Editing a minibinder against immunity protein Imm1

The target is immunity protein Imm1 from Actinomycetes.

Target sequence: MTHGRVHAYYRSEHGDNPALLQSSSDVDAMVDALLASRPSENLAALHSLERPLMPAGVPDHELLVGARGDLQVGVLGYMDDGNWVSFDPSGGRGDASYSIMGNATEFPSHSELPITLVRQAVKEFLSSGGQRPTCIQWQEPEFW

Starting binder sequence: MKVLQENENVEVEMFPIDGGKFYLRIYFKKEKRSAFAIAKDKDELEEIIGDEDLVEKLYDEYEKQ

Structure prediction before any mutation:
Amino acid sequence: MTHGRVHAYYRSEHGDNPALLQSSSDVDAMVDALLASRPSENLAALHSLERPLMPAGVPDHELLVGARGDLQVGVLGYMDDGNWVSFDPSGGRGDASYSIMGNATEFPSHSELPITLVRQAVKEFLSSGGQRPTCIQWQEPEFW
Amino acid sequence: MKVLQENENVEVEMFPIDGGKFYLRIYFKKEKRSAFAIAKDKDELEEIIGDEDLVEKLYDEYEKQ
């Protein structure tokens, strides 16, 4: 029974009213939407409401979630006082680009995971109150 | 159109969204941390970014588009 409180931004209207993710089905609905999206809109930014804000009202962490429907893969980026990107040592693709509201983000080689693992990781992020998911492997990118 | 500005401490990507608001990605170079924010106007840009000169450059470039 996955439960939490997360704001998600992946559509322009979310600037006024972010999507609220509270359950596993909310996570799956967001991932499904990203899988169905054009490449210009296939990345979401997530912030857990369970964590305190920095003094400027900016979240102290961020999870990026990308999805590609044609390949049934996705990516994760996690930032707090460190930087991490999803890692699949057996993955064969080079660098990949995912975009949030038309703003492209490059992910390094071996960052794409099967979409089922992406869903699992986002559900862990939700239920943990915004901690970096432990159910996948991570790499530390040189630049981000 | 996306506007990109930086100083020695931060990189800021900004583009307009509906309602006259701005979508921001702010990269803090020393901390190697990113944050996403929506700013409703120039005053909120200043509160979030904390560098008036950088905000003036972002806003001026945006208004010239």
């Amino acid at each position: 029974m996955t439960h939490g409180r997360v704001h998600a931004y992946y559509r322009s209207e979310h600037g006024d009213n972010p999507a609220l993710l509270q359950s596993s089905s909310d996570v799956d609905a967001m991932v499904d939407a990203l899988l169905a999206s054009r490449p210009s809109e296939n990345l979401a930014a997530l912030h857990s409401l369970e964590r305190p804000l920095m003094p400027a009202g900016v979240p102290d962490h961020e999870l990026l979630v990308g999805a590609r429907g044609d390949l049934q893969v996705g990516v994760l980026g996690y930032m707090d006082d460190g930087n991490w990107v999803s890692f699949d040592p057996s993955g064969g693709r080079g660098d990949a680009s995912y975009s949030i509201m038309g703003n492209a983000t490059e992910f390094p080689s071996h960052s794409e995971l099967p979409i089922t693992l992406v869903r699992q990781a986002v559900k862990e992020f939700l239920s943990s109150g915004g901690q970096r998911p432990t159910c996948i492997q991570w790499q530390e990118p040189e630049f981000w | 159109m996306k506007v990109l500005q930086e100083n020695e401490n931060v990189e800021v990507e900004m583009f307009p969204i509906d309602g006259g608001k701005f979508y921001l990605r702010i990269y803090f170079k020393k901390e190697k941390r990113s944050a996403f924010a929506i700013a409703k106007d120039k005053d909120e840009l200043e509160e979030i970014i904390g560098d008036e000169d950088l905000v003036e450059k972002l806003y001026d470039e945006y208004e010239k588009q």

All structures and binding effects described here are computed predictions, not laboratory measurements.

1. The first step changes binder phenylalanine 28 to tyrosine, on strand 3, and computed binding goes up. Phe28 has no lasting contact with the target, whereas Tyr28 rests against the target's loop residues Met54 and Pro55. Nearby, binder Arg33 and Ala35 also reach Met54, and binder Phe36 forms a backbone-to-backbone hydrogen bond with target Pro59, although Arg33 loses its bond to the backbone of target Asp60. The added hydroxyl may help seat the ring along this loop. This design becomes the running best.

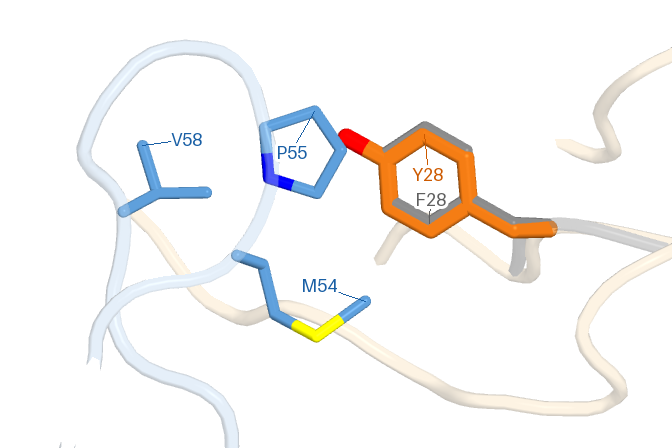
Phenylalanine 28 to tyrosine, with the old binder laid onto the new pose: old side chain gray, new one orange, and target Met54, Pro55 and Val58 blue. These views use one predicted model apiece and draw its polar contacts as dashes; the description keeps to bonds found in a majority of the models.

2. Changing lysine 40 to glutamine, in a binder loop, comes out behind in the prediction. Both side chains only graze target Gly15 and Asp16, so the contacts offer little explanation. Removing a positive charge near the aspartate could cost some attraction, which acts even without close contact. Lys40 stays.

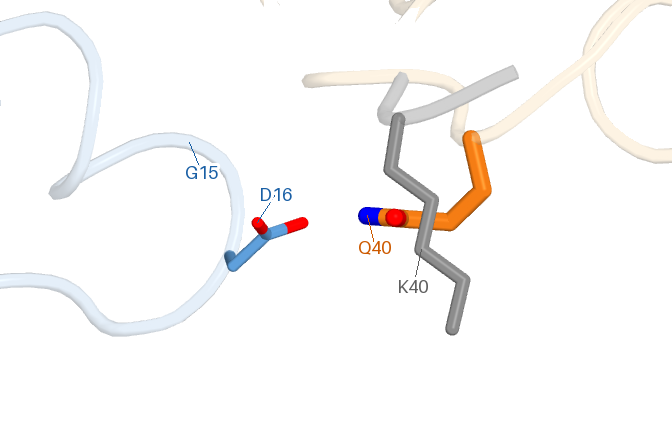
Lysine 40 to glutamine, beside target Gly15 and Asp16.

3. With alanine 39 to valine, on strand 4, the binder is predicted to bind more weakly. Neither residue keeps in contact with the target, so the interface does not account for this. The branched valine might fit less well within the binder's own fold. The edit is dropped.

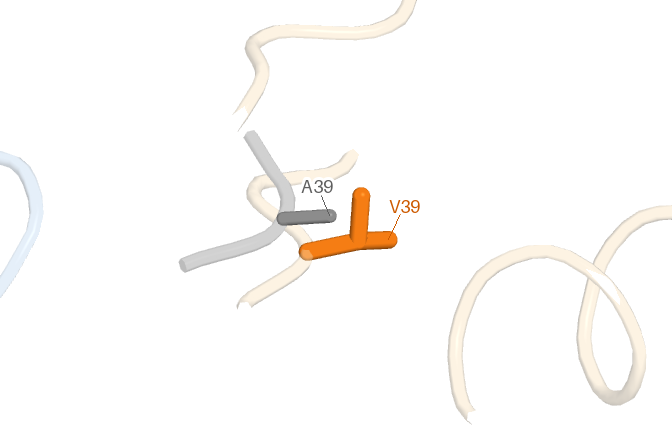
Alanine 39 to valine, with no target residue near enough to draw.

4. Phenylalanine 36 to tryptophan, also on binder strand 4, leaves computed binding about the same. Either ring lies against target Asp60, His61, Glu62 and Met79, and the backbone hydrogen bond with target Pro59 persists. The larger indole also touches target Asp80, with no evident benefit. Phenylalanine appears to cover this patch adequately, and it remains in the running best.

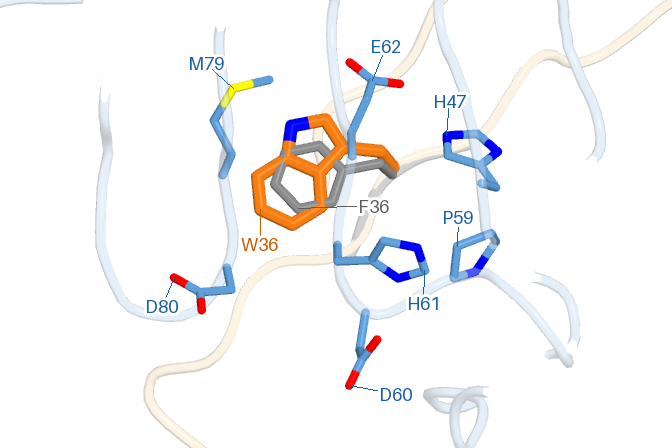
Phenylalanine 36 to tryptophan, among target His47, Pro59, Asp60, His61, Glu62, Met79 and Asp80.

5. Next door on the same strand, the predicted effect of alanine 35 to phenylalanine is negative. Ala35 sits against target Met54, but the Phe35 design cannot be placed on the target with confidence, so its contacts are uncertain. A plausible reading is that an aromatic ring is too bulky for the space beside that target loop. The running best is unchanged.

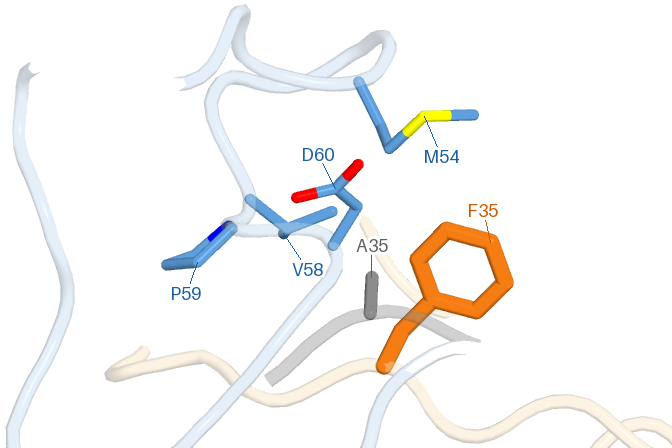
Alanine 35 to phenylalanine, with target Met54, Val58, Pro59 and Asp60.

6. Changing binder alanine 35 to glycine comes out ahead in the prediction. The methyl group that met target Met54 is gone, and Gly35 just brushes target Met54, Val58 and Pro59. Glycine beats alanine here and alanine beats phenylalanine, which suggests a tight spot where less bulk lets the binder strand and target loop settle together. Gly35 is carried forward.

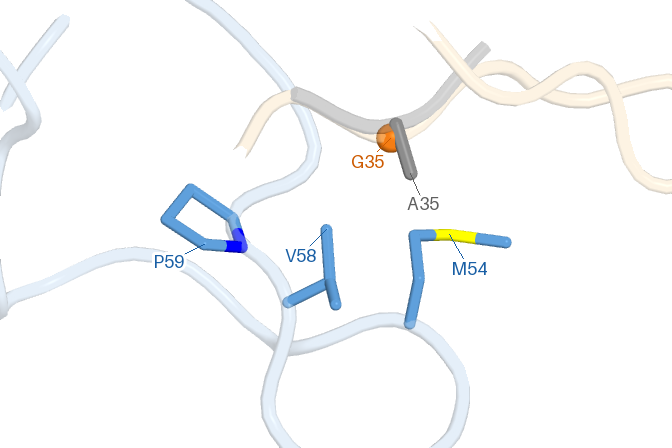
Alanine 35 to glycine, next to target Met54, Val58 and Pro59.

7. Tyrosine 28 to histidine makes the binder less likely to bind, by the model. His28 still lies against target Met54 and Pro55, so no lost partner explains the difference. Histidine's smaller, more polar ring may cover these nonpolar side chains less well. Since phenylalanine also trails tyrosine, the position seems to favor the larger ring together with its hydroxyl. Tyr28 is retained.

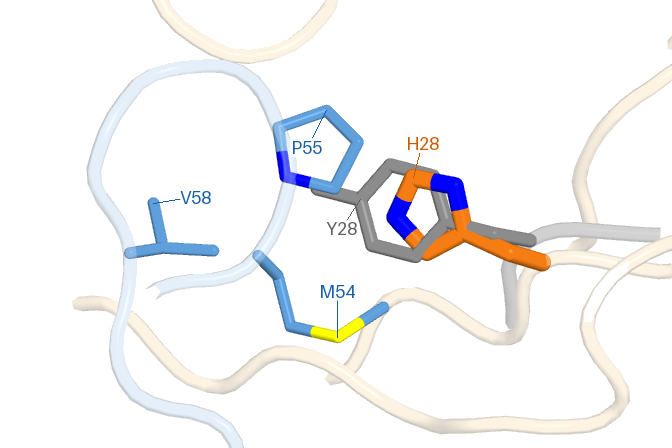
Tyrosine 28 to histidine, alongside target Met54, Pro55 and Val58.

8. On strand 3, lysine 21 to isoleucine gives a design predicted to bind more tightly. Binder Lys21 touches target Gly15 and forms a salt bridge with target Asp16, while Ile21 gives up the bridge and nestles against Ser12 and Gly15 in the target's helix. Elsewhere, binder Lys40 reaches Asp16, binder Ile38 meets target His47, and binder Ile17 takes over from Phe15 in touching target Asn103. An uncharged side chain may suit this helix better, though the surrounding shifts could also contribute. Ile21 joins the running best.

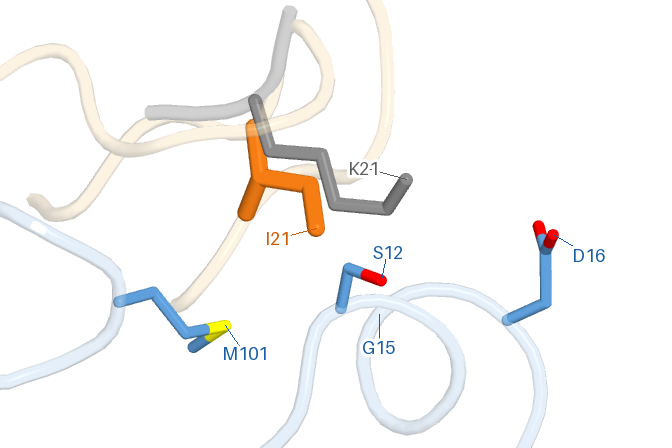
Lysine 21 to isoleucine, with target Ser12, Gly15, Asp16 and Met101.

9. This step changes arginine 25 to leucine, on binder strand 3, and computed binding goes down. Arg25 hydrogen bonds to target Asn83 and to the backbone of target Asp80. Leu25 finds no stable partner, and binder Ile38 also loses touch with target His47. Leucine is shorter and its side chain cannot donate hydrogen bonds, which probably explains the loss. Arg25 stays.

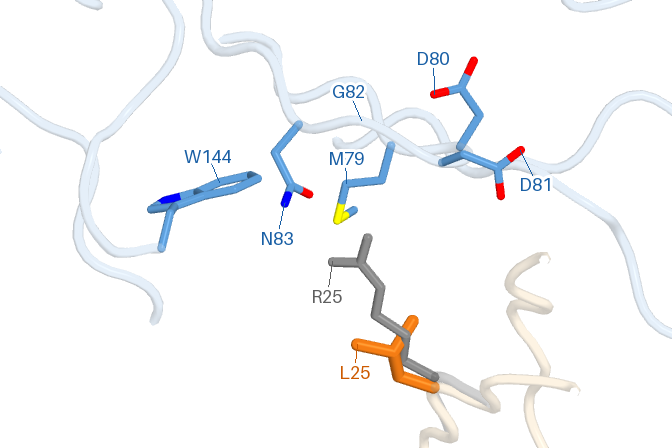
Arginine 25 to leucine, near target Met79, Asp80, Asp81, Gly82, Asn83 and Trp144.

10. Aspartate 18 to glutamine, on binder strand 2, comes out roughly level in the prediction. Both residues lean on target Met101 and share a backbone-to-backbone hydrogen bond with it. That bond uses no side-chain atoms, which may be why the change in length and charge matters so little. The running best keeps Asp18.

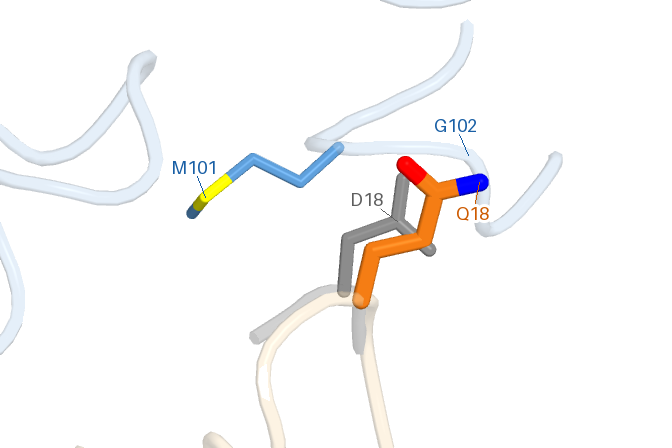
Aspartate 18 to glutamine, beside target Met101 and Gly102.

11. For binder isoleucine 21 to glutamate, the predicted effect is negative. Where Ile21 fits against target Ser12 and Gly15, Glu21 only skims them. The contacts of binder Ile38 with target His47 and binder Lys40 with target Asp16 also disappear. A charged group is costly to shield from water, and this one may also be repelled by Asp16. The edit is not kept.

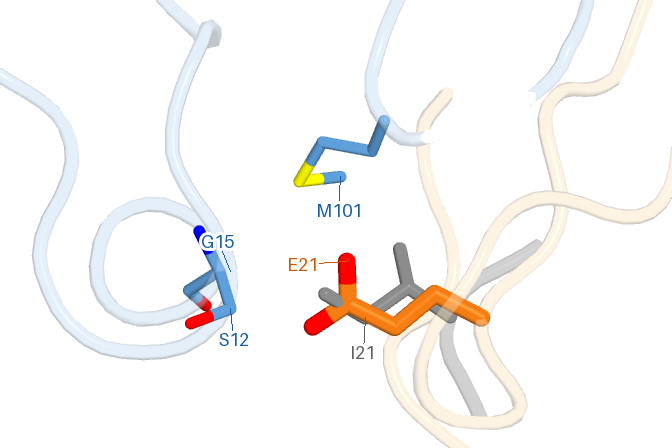
Isoleucine 21 to glutamate, with target Ser12, Gly15 and Met101.

12. After arginine 33 to glutamate, on strand 4, the binder is predicted to bind far more weakly. Arg33 forms salt bridges with target Asp60 and Asp81, despite lying near the like charge of target Arg51. Glu33 preserves only the contact with target Met54, and binder Arg25 loses its hydrogen bond to the backbone of target Asp80. Reversing the charge probably turns attraction to these acidic loops into repulsion. Arg33 remains.

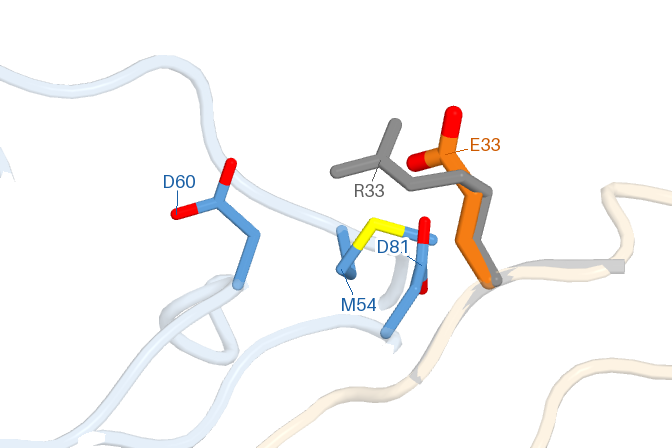
Arginine 33 to glutamate, with target Met54, Asp60 and Asp81.

13. Isoleucine 17 to leucine, on binder strand 2, has a positive predicted effect. Leu17 keeps the contacts with target Met101 and Asn103 and adds target Ile100, while the backbone of binder Met1 gains a hydrogen bond to Asn103. Binder Arg33 is no longer close to target Arg51, but binder Arg25 loses its bond to target Asp80 and binder Glu31 leaves target Met54. Leucine branches farther from the backbone, which may help it reach this largely nonpolar patch. This is the new running best.

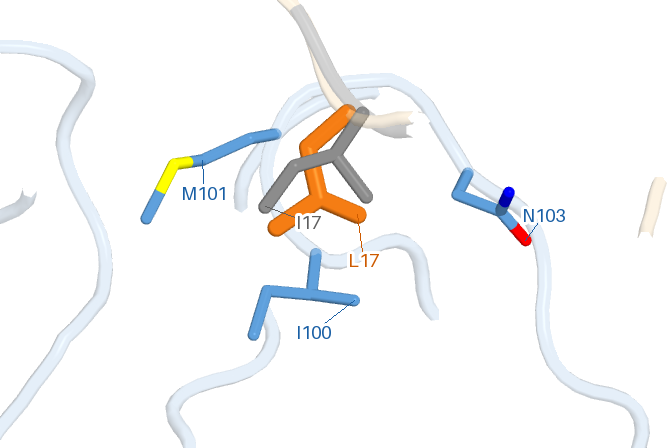
Isoleucine 17 to leucine, next to target Ile100, Met101 and Asn103.

14. Changing binder isoleucine 21 to glutamine makes little difference to computed binding. Gln21 trades the packing against target Ser12 and Gly15 for a hydrogen bond to the Ser12 backbone. Target Asn103 now meets binder Phe15 instead of Met1 and Leu17, and binder Arg25 and Glu31 regain the contacts lost in the previous step. With lysine and glutamate both behind isoleucine, being uncharged seems to matter more here than being hydrophobic. Ile21 stays.

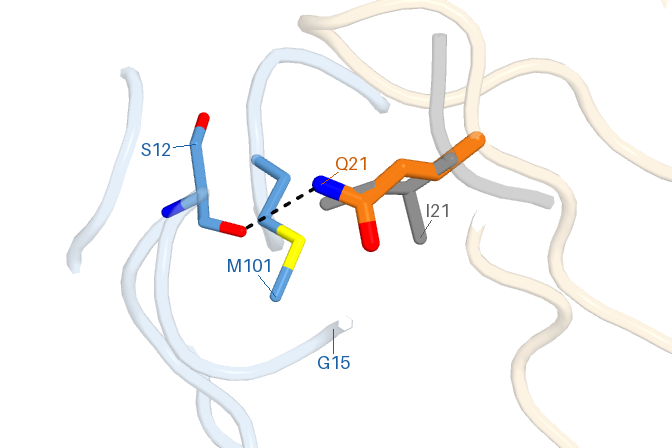
Isoleucine 21 to glutamine, near target Ser12, Gly15 and Met101.

15. With tyrosine 23 to arginine, on strand 3, the binder is more likely to bind, by the model. Tyr23 touches target Glu62 and hydrogen bonds to it. Arg23 forms a salt bridge with that glutamate and also extends to target Leu64, while binder Arg25 recovers its bond to the backbone of target Asp80. A long, positively charged side chain seems a better match for the carboxylate than a neutral hydroxyl. Arg23 is carried forward.

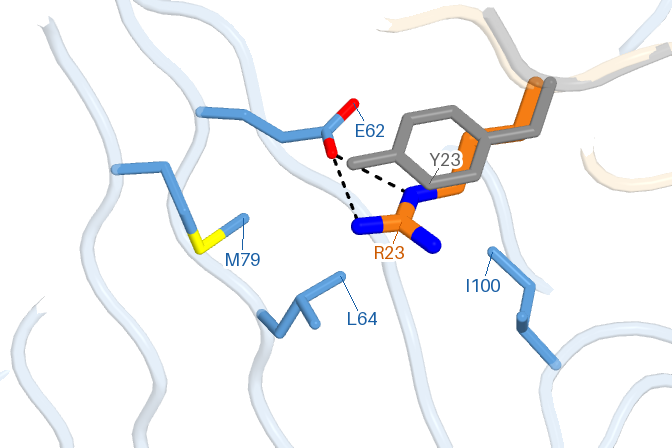
Tyrosine 23 to arginine, among target Glu62, Leu64, Met79 and Ile100.

16. Binder arginine 23 to phenylalanine comes out far behind in the prediction. The salt bridge with target Glu62 and the contact with target Leu64 vanish, and the ring instead lies against target Tyr9, Ala45 and Ile100. Binder Ile38 also regains target His47. The new packing apparently cannot replace a polar partner for Glu62, which both arginine and tyrosine supply. Arg23 is kept.

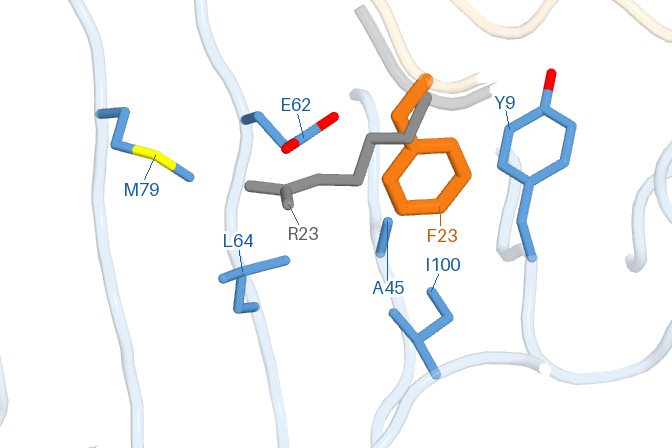
Arginine 23 to phenylalanine, with target Tyr9, Ala45, Glu62, Leu64, Met79 and Ile100.

The best design overall is the one from step 15. It combines phenylalanine 28 to tyrosine, alanine 35 to glycine, lysine 21 to isoleucine, isoleucine 17 to leucine and tyrosine 23 to arginine. It comes out far ahead of the starting binder in the prediction, and its interface is modelled with confidence.

Final binder sequence: MKVLQENENVEVEMFPLDGGIFRLRIYYKKEKRSGFAIAKDKDELEEIIGDEDLVEKLYDEYEKQ

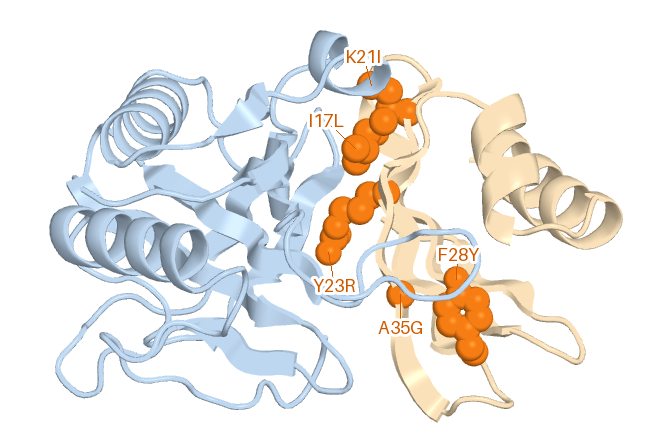
The whole final complex, with the target pale blue, the binder pale orange and the side chains that differ from the start as orange spheres.

Against Imm1, the predictions favor long, positively charged side chains facing the target's acidic surface. Binder Arg33 pairs with target Asp60 and Asp81, and binder Arg23 with target Glu62. Binder Arg25 donates hydrogen bonds to target Asn83 and the Asp80 backbone, while binder Lys40 ends up in a salt bridge with target Asp16.

Around those charges, the predictions favor a close fit. On the binder, that means tyrosine at 28, which in the final model covers target Met54 and Pro55 and hydrogen bonds to the Pro55 backbone, along with glycine at 35 and leucine at 17. Binder position 21 does best with an uncharged residue, either isoleucine or glutamine, against the target helix. Binder positions 18 and 36 make backbone hydrogen bonds with target Met101 and Pro59, respectively, and allow some freedom: aspartate or glutamine at 18, and phenylalanine or tryptophan at 36.

The binder residues to avoid most, by the model, are glutamate at 33 and phenylalanine at 23, both of which remove salt bridges to the target. The predictions also disfavor bulk at 35, a charge of either sign at 21, leucine at 25, histidine at 28, glutamine at 40 and, for reasons the contacts do not reveal, valine at 39.